Antibody Fv designs against a Sutterella UPF0033 domain-containing protein

The starting design was an antibody Fv, with both variable domains resting against a largely helical surface of a UPF0033 domain-containing protein from Sutterella. All structures here were modelled, and each effect on binding was a computed judgment of the predicted interface rather than a measurement. Residues are numbered sequentially along each chain shown, not by an antibody numbering scheme.

Target sequence: MTETLEVVDLCLPGLNCPMPVLRAKKALAKMAGGTLLRVVSTDRHSLADLAEFCRQTGHELVSQNTDEAAGEYVTVIRRRED

Starting design: VH: DVQLQESGPSLVKPSQTLSLTCSVTGDSVSSFLWSWIRKFPGNRLEYMGYVAPSGYTDYNPSLKSRISITRDTSKNQYYLDLNSVTTEDTATYYCANYFYEYWGQGTLVTVSA VL: DIVLTQSPATLSVTPGNSVSLSCRASQSVDDDLHWYQQKSHESPRLLIKYASIRHSGIPSRFRGRGRGTRFRLSINSVETEDFGMYFCQQTGVLRITFGGGTKLEIK

Modelled complex:
């Protein structure tokens, strides 16, 4: 069966360190465990910052992708259970 | 589990630099945002600043000309230097992660001739 | 900077009664408002995050509400371990600020 359909999109154009992490943390605090957050940032530092955030908090880093032509950096995070 | 511990002198003379160390266990100082906060007599809390994983810092504007926050990843510590202190800098100093879920125990620093 | 004004400065209560603490922001912080408890000789403890979400391990007698500029922390049936200082904090802008605190003391 397909897992939960809930994917929360968080688009953060123009926001620089540390704002992508702060916005992601806020969104995850309001989400159910196991659901997905997709963060789209224009700050290339967001990839490293969000990866470290996941490691520290226990949220699962599902994927990271870069579209250099569009200047977009995408991180997908699965909200930890609890 | 993350634990933080402040250390440094409890008495500093006016015009000197207040230097404090935060020792972190259970996580890396290179792995997130780490901050300093102080509590004045009368219980007012003041955010002082933080250091990010990239090494970037942000400081409270009221302290910007006097404050420096640095880190040493090999010792898993980060530091506060506050220059040119006066008696008004007497406070209990805390280290904490940026989201304030983990705090050190606090260390009282008295600035007195 | 965003000024957070807490009231009252001191609140005296008999255990078993309920109280409400106020925090007012000088400009909107949406729901980026958090509440901390600090007992004597202890570091602050996070109680409520994002105005209304209890932090892990916080008893249900603590409840936060509000959005924008006006926020309240309620404590139903105050217990003896609840006495101490309570601070609000905003993270709606990068320059984080704290309120002046409310002291909750035994009547």

The heavy chain covered a mostly nonpolar patch. Heavy-chain L33 and Y50 lay against target P18, Y98 against target L22, F99 against target L22 and K25, and F32 against target F53 and Q56. Around this patch, heavy-chain D27 paired with target R55 and hydrogen-bonded to Q56, S31 met target E52 and R55, and E101 formed a salt bridge with target K25.

The light chain faced a lysine-rich helix. Light-chain D30, D31 and D32 in CDR-L1 all paired with target K26, and D31 also reached target K30, close to the like charge of light-chain R67. Light-chain Y50 rested on target K26 and A29, I53 on target A29, and L94 on target P18 and M19. Each trial was compared with the parent sequence, meaning the best design up to that point.

Trial 1 combined heavy-chain F99L with light-chain D31N/Y50F and was strongly disfavored by the calculation. The variant could not be placed reliably on the target, so its contacts were unknown. Asparagine lacked the charge that light-chain D31 had offered target K26 and K30, leucine reduced the surface available to target L22 and K25, and phenylalanine removed a hydroxyl near target K26 and A29. Any of these could have contributed.

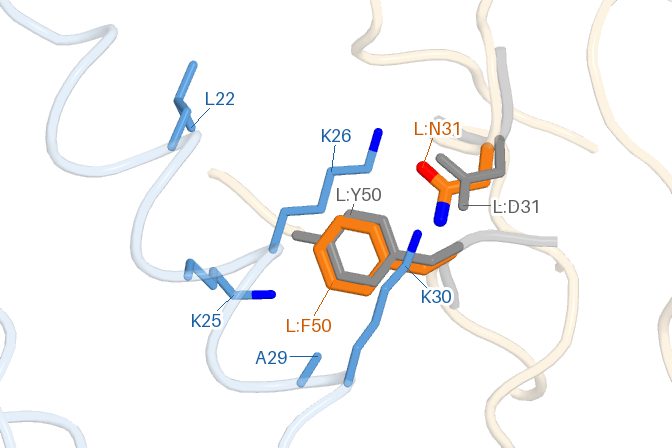
Light-chain Y50F and D31N are overlaid on the parent pose near target K26, A29 and K30, with old side chains in gray, new ones in orange and target residues in blue. Throughout, dashed lines are the polar contacts of just the one model drawn; the text follows the consensus of the predictions, so the two can differ.

In trial 2, heavy-chain F32N with light-chain D31K/D32T gave a much lower predicted affinity. Again no dependable pose emerged. The mutations took away two carboxylates facing target K26 and put a positive charge where it would probably repel target K26 and K30. The heavy chain also lost the ring that had rested on target F53 and Q56.

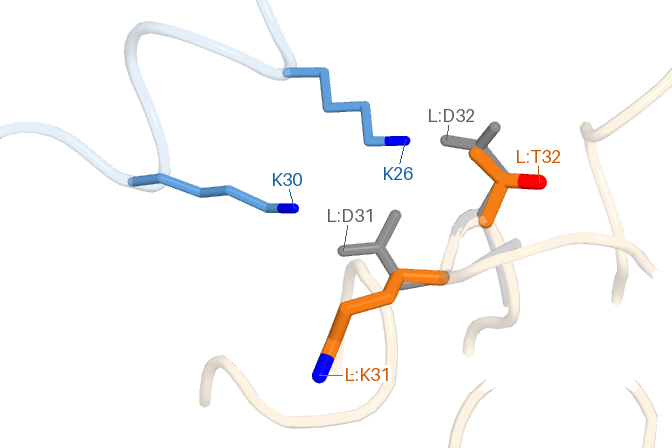
Light-chain D32T and D31K are superimposed on the parent pose beside target K26 and K30.

Trial 3, heavy-chain F32A/F99Y with light-chain Y50K, was expected to be a far weaker binder. Its position on the target was uncertain. Alanine could hardly fill the space of heavy-chain F32, tyrosine added a polar group near target L22, and lysine brought a positive charge toward target K26. The acidic CDR-L1 was intact, so those charges alone were apparently not enough to hold the pose.

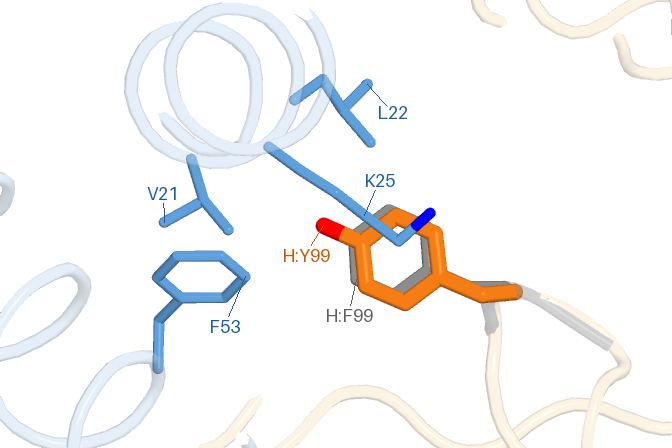
Heavy-chain F99Y is laid onto the parent pose among target V21, L22, K25 and F53.

Heavy-chain L33F/S54R/E101D, in trial 4, left predicted affinity about unchanged. The larger F33 kept the contact with target P18 and extended to C17. In CDR-H2, where S54 had made no lasting contact, arginine lay against target H45 and hydrogen-bonded to it. D101, one methylene shorter than glutamate, no longer bridged to target K25. The gains and the loss may have cancelled, and the parent sequence was kept.

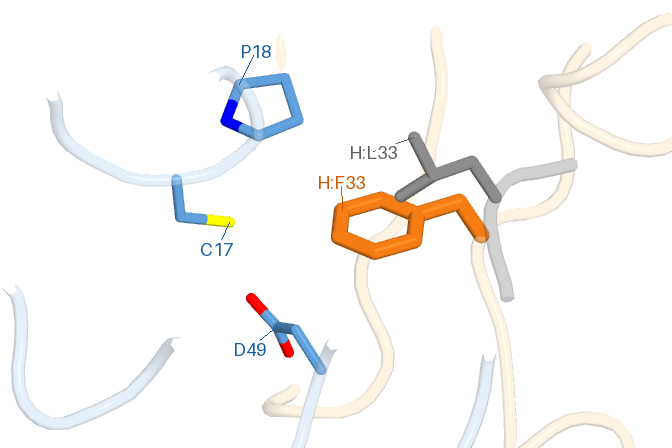
Heavy-chain L33F is shown with target C17, P18 and D49.

For trial 5, heavy-chain Y98R with light-chain D32N/I53T, the predicted effect was strongly negative. No binding mode could be trusted. Arginine put a charge where heavy-chain Y98 had met the nonpolar target L22, asparagine could not preserve the salt bridge with target K26, and threonine offered target A29 a smaller, more polar partner.

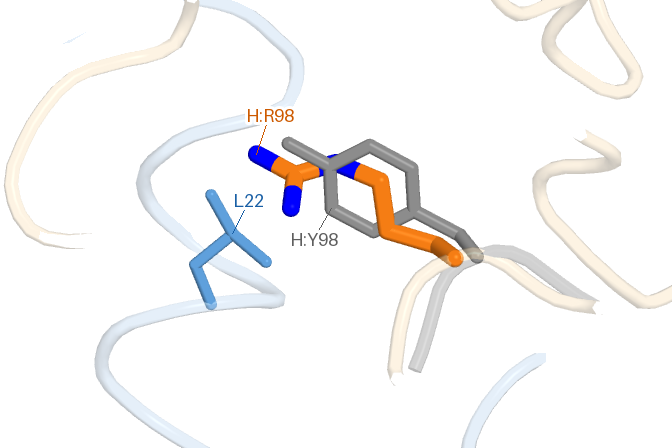
Heavy-chain Y98R is overlaid on the parent pose next to target L22.

Trial 6 introduced heavy-chain S31G/S54R, and the modelled interaction got stronger. R54 again lay against target H45, and this time formed a salt bridge with target D49. G31 gave up the serine's hydrogen bond to target R55 and only grazed E52 and Q56. The new charge pair, made with heavy-chain E101 left in place, was a plausible source of the gain, although glycine may also have helped the loop settle. Both mutations entered the parent sequence.

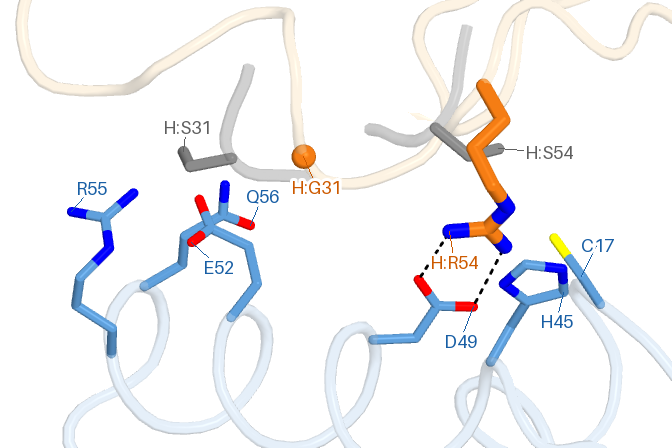
Heavy-chain S31G and S54R are shown with target H45, D49, E52, R55 and Q56.

Light-chain D32W/Y50D/I53W made up trial 7, which the calculation heavily disfavored. The complex had no well-defined arrangement. Tryptophan removed the salt bridge from light-chain D32 to target K26, and a second tryptophan may have crowded target A29 and K30. Placing an acid at light-chain position 50, in exchange for the ring that had covered target K26 and A29, did not make up for this.

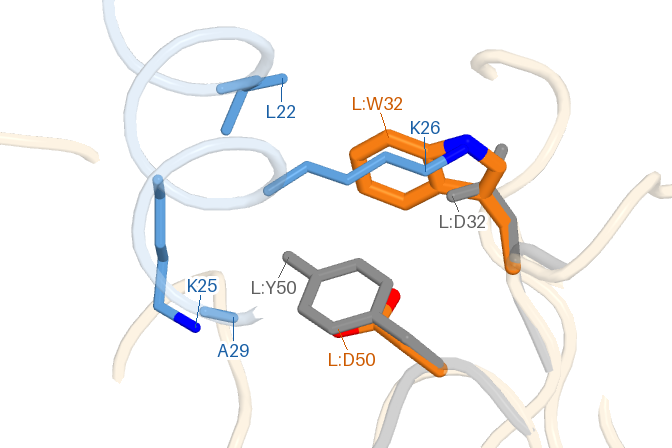
Light-chain D32W and Y50D are placed on the parent pose near target K25, K26 and A29.

Trial 8 paired heavy-chain G31Y with light-chain D30E, and its predicted effect was roughly neutral. Heavy-chain Y31 and F32 both came to rest on target E52, and heavy-chain P53 gained contact with target C17. Against that, heavy-chain D27 stopped packing against target Q56, and light-chain E30 only brushed target K26. The light-chain D30 salt bridge therefore seemed dispensable, at least with new packing elsewhere. Neither mutation was carried forward.

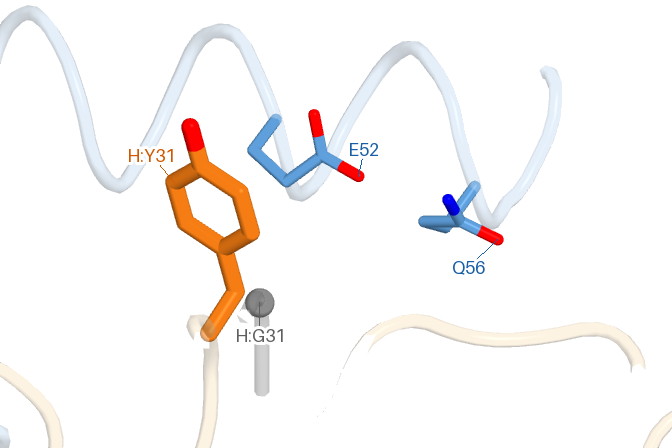
Heavy-chain G31Y is shown beside target E52 and Q56.

With heavy-chain Y98R and light-chain D32Y/L94G in trial 9, predicted affinity was far lower. The model found no convincing placement. Besides returning arginine to the position facing target L22, the variant lost the light-chain D32 charge at target K26 and the leucine that had covered target M19. Both Y98R variants also lacked light-chain D32, so the arginine's own effect could not be separated.

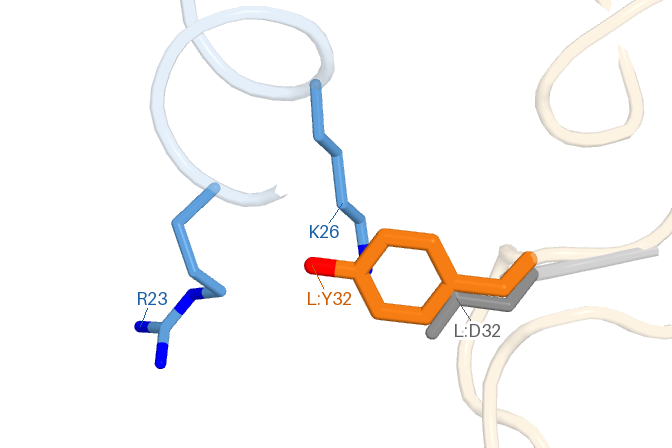
Light-chain D32Y is superimposed on the parent pose with target R23 and K26.

Trial 10, heavy-chain Y56I with light-chain R95H/I96T, was expected to be a stronger binder. Heavy-chain I56 lay against target C17 as the tyrosine had, and a compact aliphatic group may have suited that small loop residue. Neither CDR-L3 position held a persistent target contact before or after. Removing the arginine could have eased repulsion from the basic target face, but the contacts did not explain the gain. All three mutations joined the parent sequence.

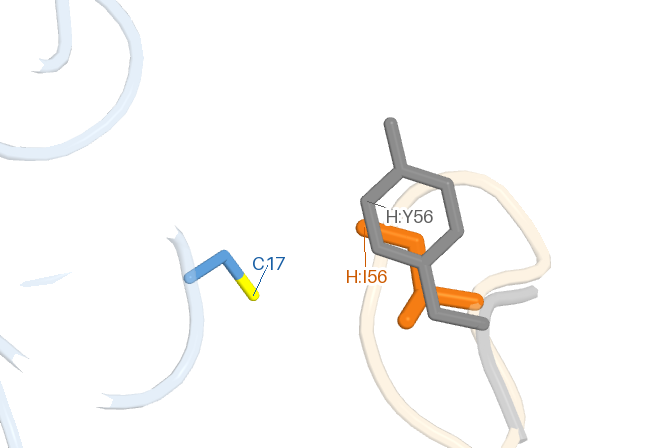
Heavy-chain Y56I is shown next to target C17.

In trial 11, heavy-chain D27E/G31S with light-chain D31N made the modelled interaction much weaker. The Fv shifted on the target. The longer heavy-chain E27 kept its bonds to target R55 and Q56 but came near the like charge of target E52, and the restored S31 made only glancing contact. Light-chain N31 lost the salt bridges to target K26 and K30. The electrostatic match thus appeared poorer on both sides of the site.

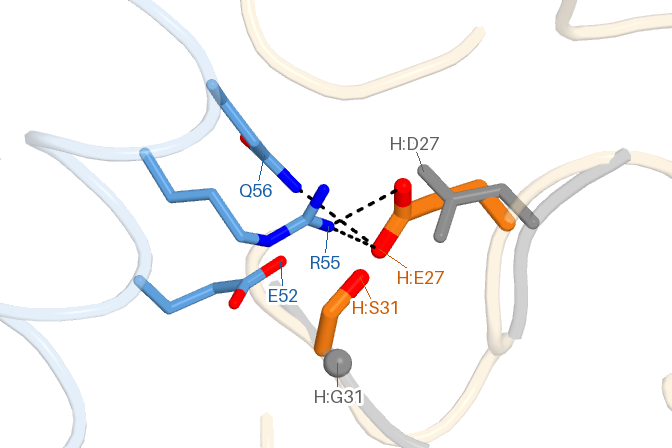
Heavy-chain D27E and G31S are shown near target E52, R55 and Q56, with the parent binder laid onto the new pose.

The predicted effect of trial 12, heavy-chain G31L/F99N with light-chain I53V, was large and negative. Heavy-chain F99 had been lying against target L22, K25 and F53, whereas the small, polar asparagine reached only K25. Light-chain V53 fell short of target A29 and K30. The heavy-chain E101 salt bridge with target K25 disappeared, as did the packing of D27 on target Q56. New contacts from heavy-chain L31 to target E52 and from Y98 to target K25 apparently could not replace the lost nonpolar burial.

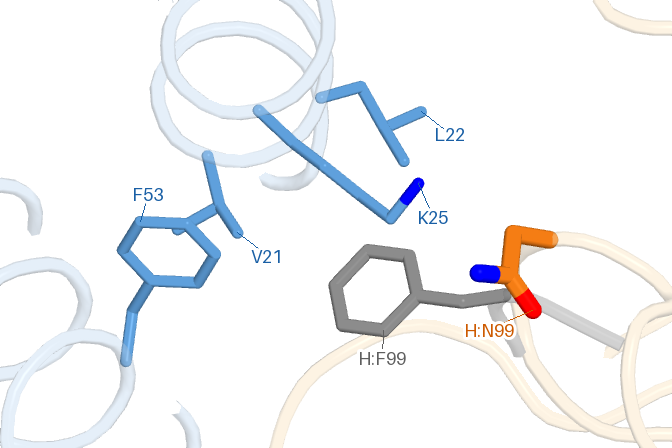
Heavy-chain F99N is shown among target V21, L22, K25 and F53.

Trial 13 tested heavy-chain L33D/E101S with light-chain D32N and was sharply disfavored by the calculation. The pose was unresolved. The variant gave up salt bridges to both target K25 and K26, and set a carboxylate where leucine had met target P18. A proline ring offers no partner for a charge, so burying aspartate there would probably be costly.

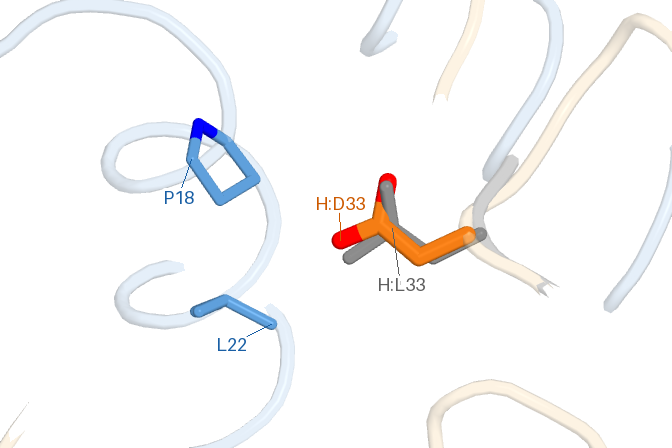
Heavy-chain L33D is overlaid on the parent pose beside target P18 and L22.

Predicted affinity was higher in trial 14, which carried heavy-chain D58N/Y98T with light-chain T91I. None of the new side chains held a steady contact with the target, and T98 gave up the tyrosine's contact with target L22. However, heavy-chain F32 gained packing against target C17 and D49. The smaller CDR-H3 residue may have let that ring settle differently, though the three mutations were not tested separately. This variant became the parent sequence.

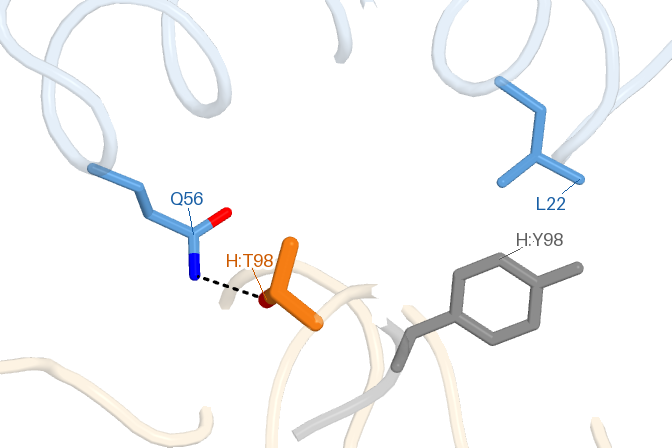
Heavy-chain Y98T is shown with target L22 and Q56.

Trial 15, heavy-chain F32L/F99Y with light-chain D31V, was expected to be a much weaker binder. Heavy-chain F32 had covered target C17, P18, V21 and D49 and made a backbone hydrogen bond to Q56, but leucine only skimmed V21, D49 and Q56. Light-chain V31 lost the salt bridges to target K26 and K30. Heavy-chain Y99 kept the phenylalanine's contacts with target V21, L22, K25 and F53, making the other two mutations the likelier causes. Light-chain R67 no longer sat near target K30, but any relief from that was evidently outweighed.

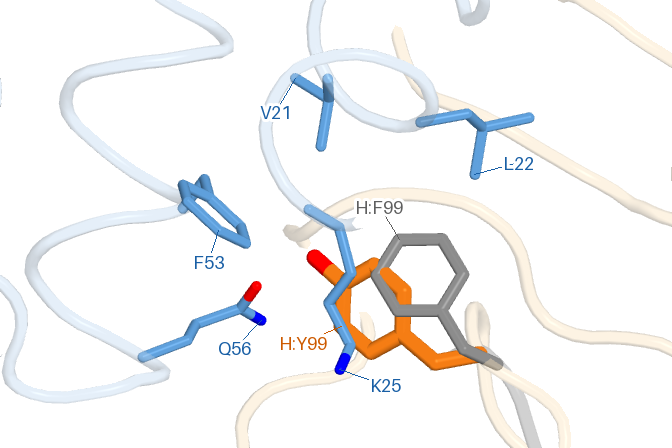
Heavy-chain F99Y is shown with target V21, L22, K25, F53 and Q56.

The best design overall came from trial 14 and carried heavy-chain S31G/S54R/Y56I/D58N/Y98T and light-chain T91I/R95H/I96T. Its interface was modelled with confidence, and its predicted affinity was far higher than that of the starting design.

Final design: VH: DVQLQESGPSLVKPSQTLSLTCSVTGDSVSGFLWSWIRKFPGNRLEYMGYVAPRGITNYNPSLKSRISITRDTSKNQYYLDLNSVTTEDTATYYCANTFYEYWGQGTLVTVSA VL: DIVLTQSPATLSVTPGNSVSLSCRASQSVDDDLHWYQQKSHESPRLLIKYASIRHSGIPSRFRGRGRGTRFRLSINSVETEDFGMYFCQQIGVLHTTFGGGTKLEIK

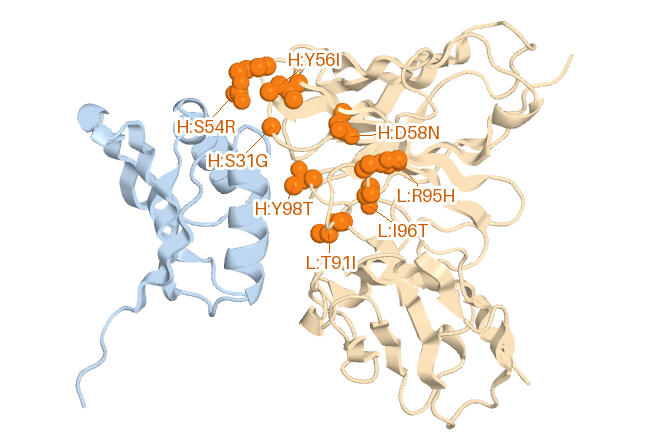
The whole final complex is shown with the target in pale blue, the binder in pale orange and the side chains that differ from the start as orange spheres.

Taken together, the predictions favored a nonpolar center with matched charges around it, though mutations always came in groups and single-position preferences remain inferences. The center rested on aromatic rings at heavy-chain 32, over target C17, P18, V21 and D49, and at heavy-chain 99, over target V21, L22, K25 and F53. Nonpolar support came from heavy-chain L33 on target L22, heavy-chain I56 on target C17, light-chain L94 on target P18 and M19, and light-chain Y50 and I53 around target A29. The target's lysines called for acids: light-chain D31 and D32 for K26, D31 again for K30, and the longer heavy-chain E101 for K25. On the opposite side, the favored designs had heavy-chain R54 at target H45 and D49, and heavy-chain D27 at target Q56.

Heavy-chain 31 and light-chain 30 appeared more forgiving, and heavy-chain 98 did not need a ring. The changes to avoid were those shared by strongly disfavored variants: removing the charge at light-chain 31 or 32, shrinking the rings at heavy-chain 32 or 99, putting charges against the nonpolar patch, and aiming basic side chains at the target's lysines.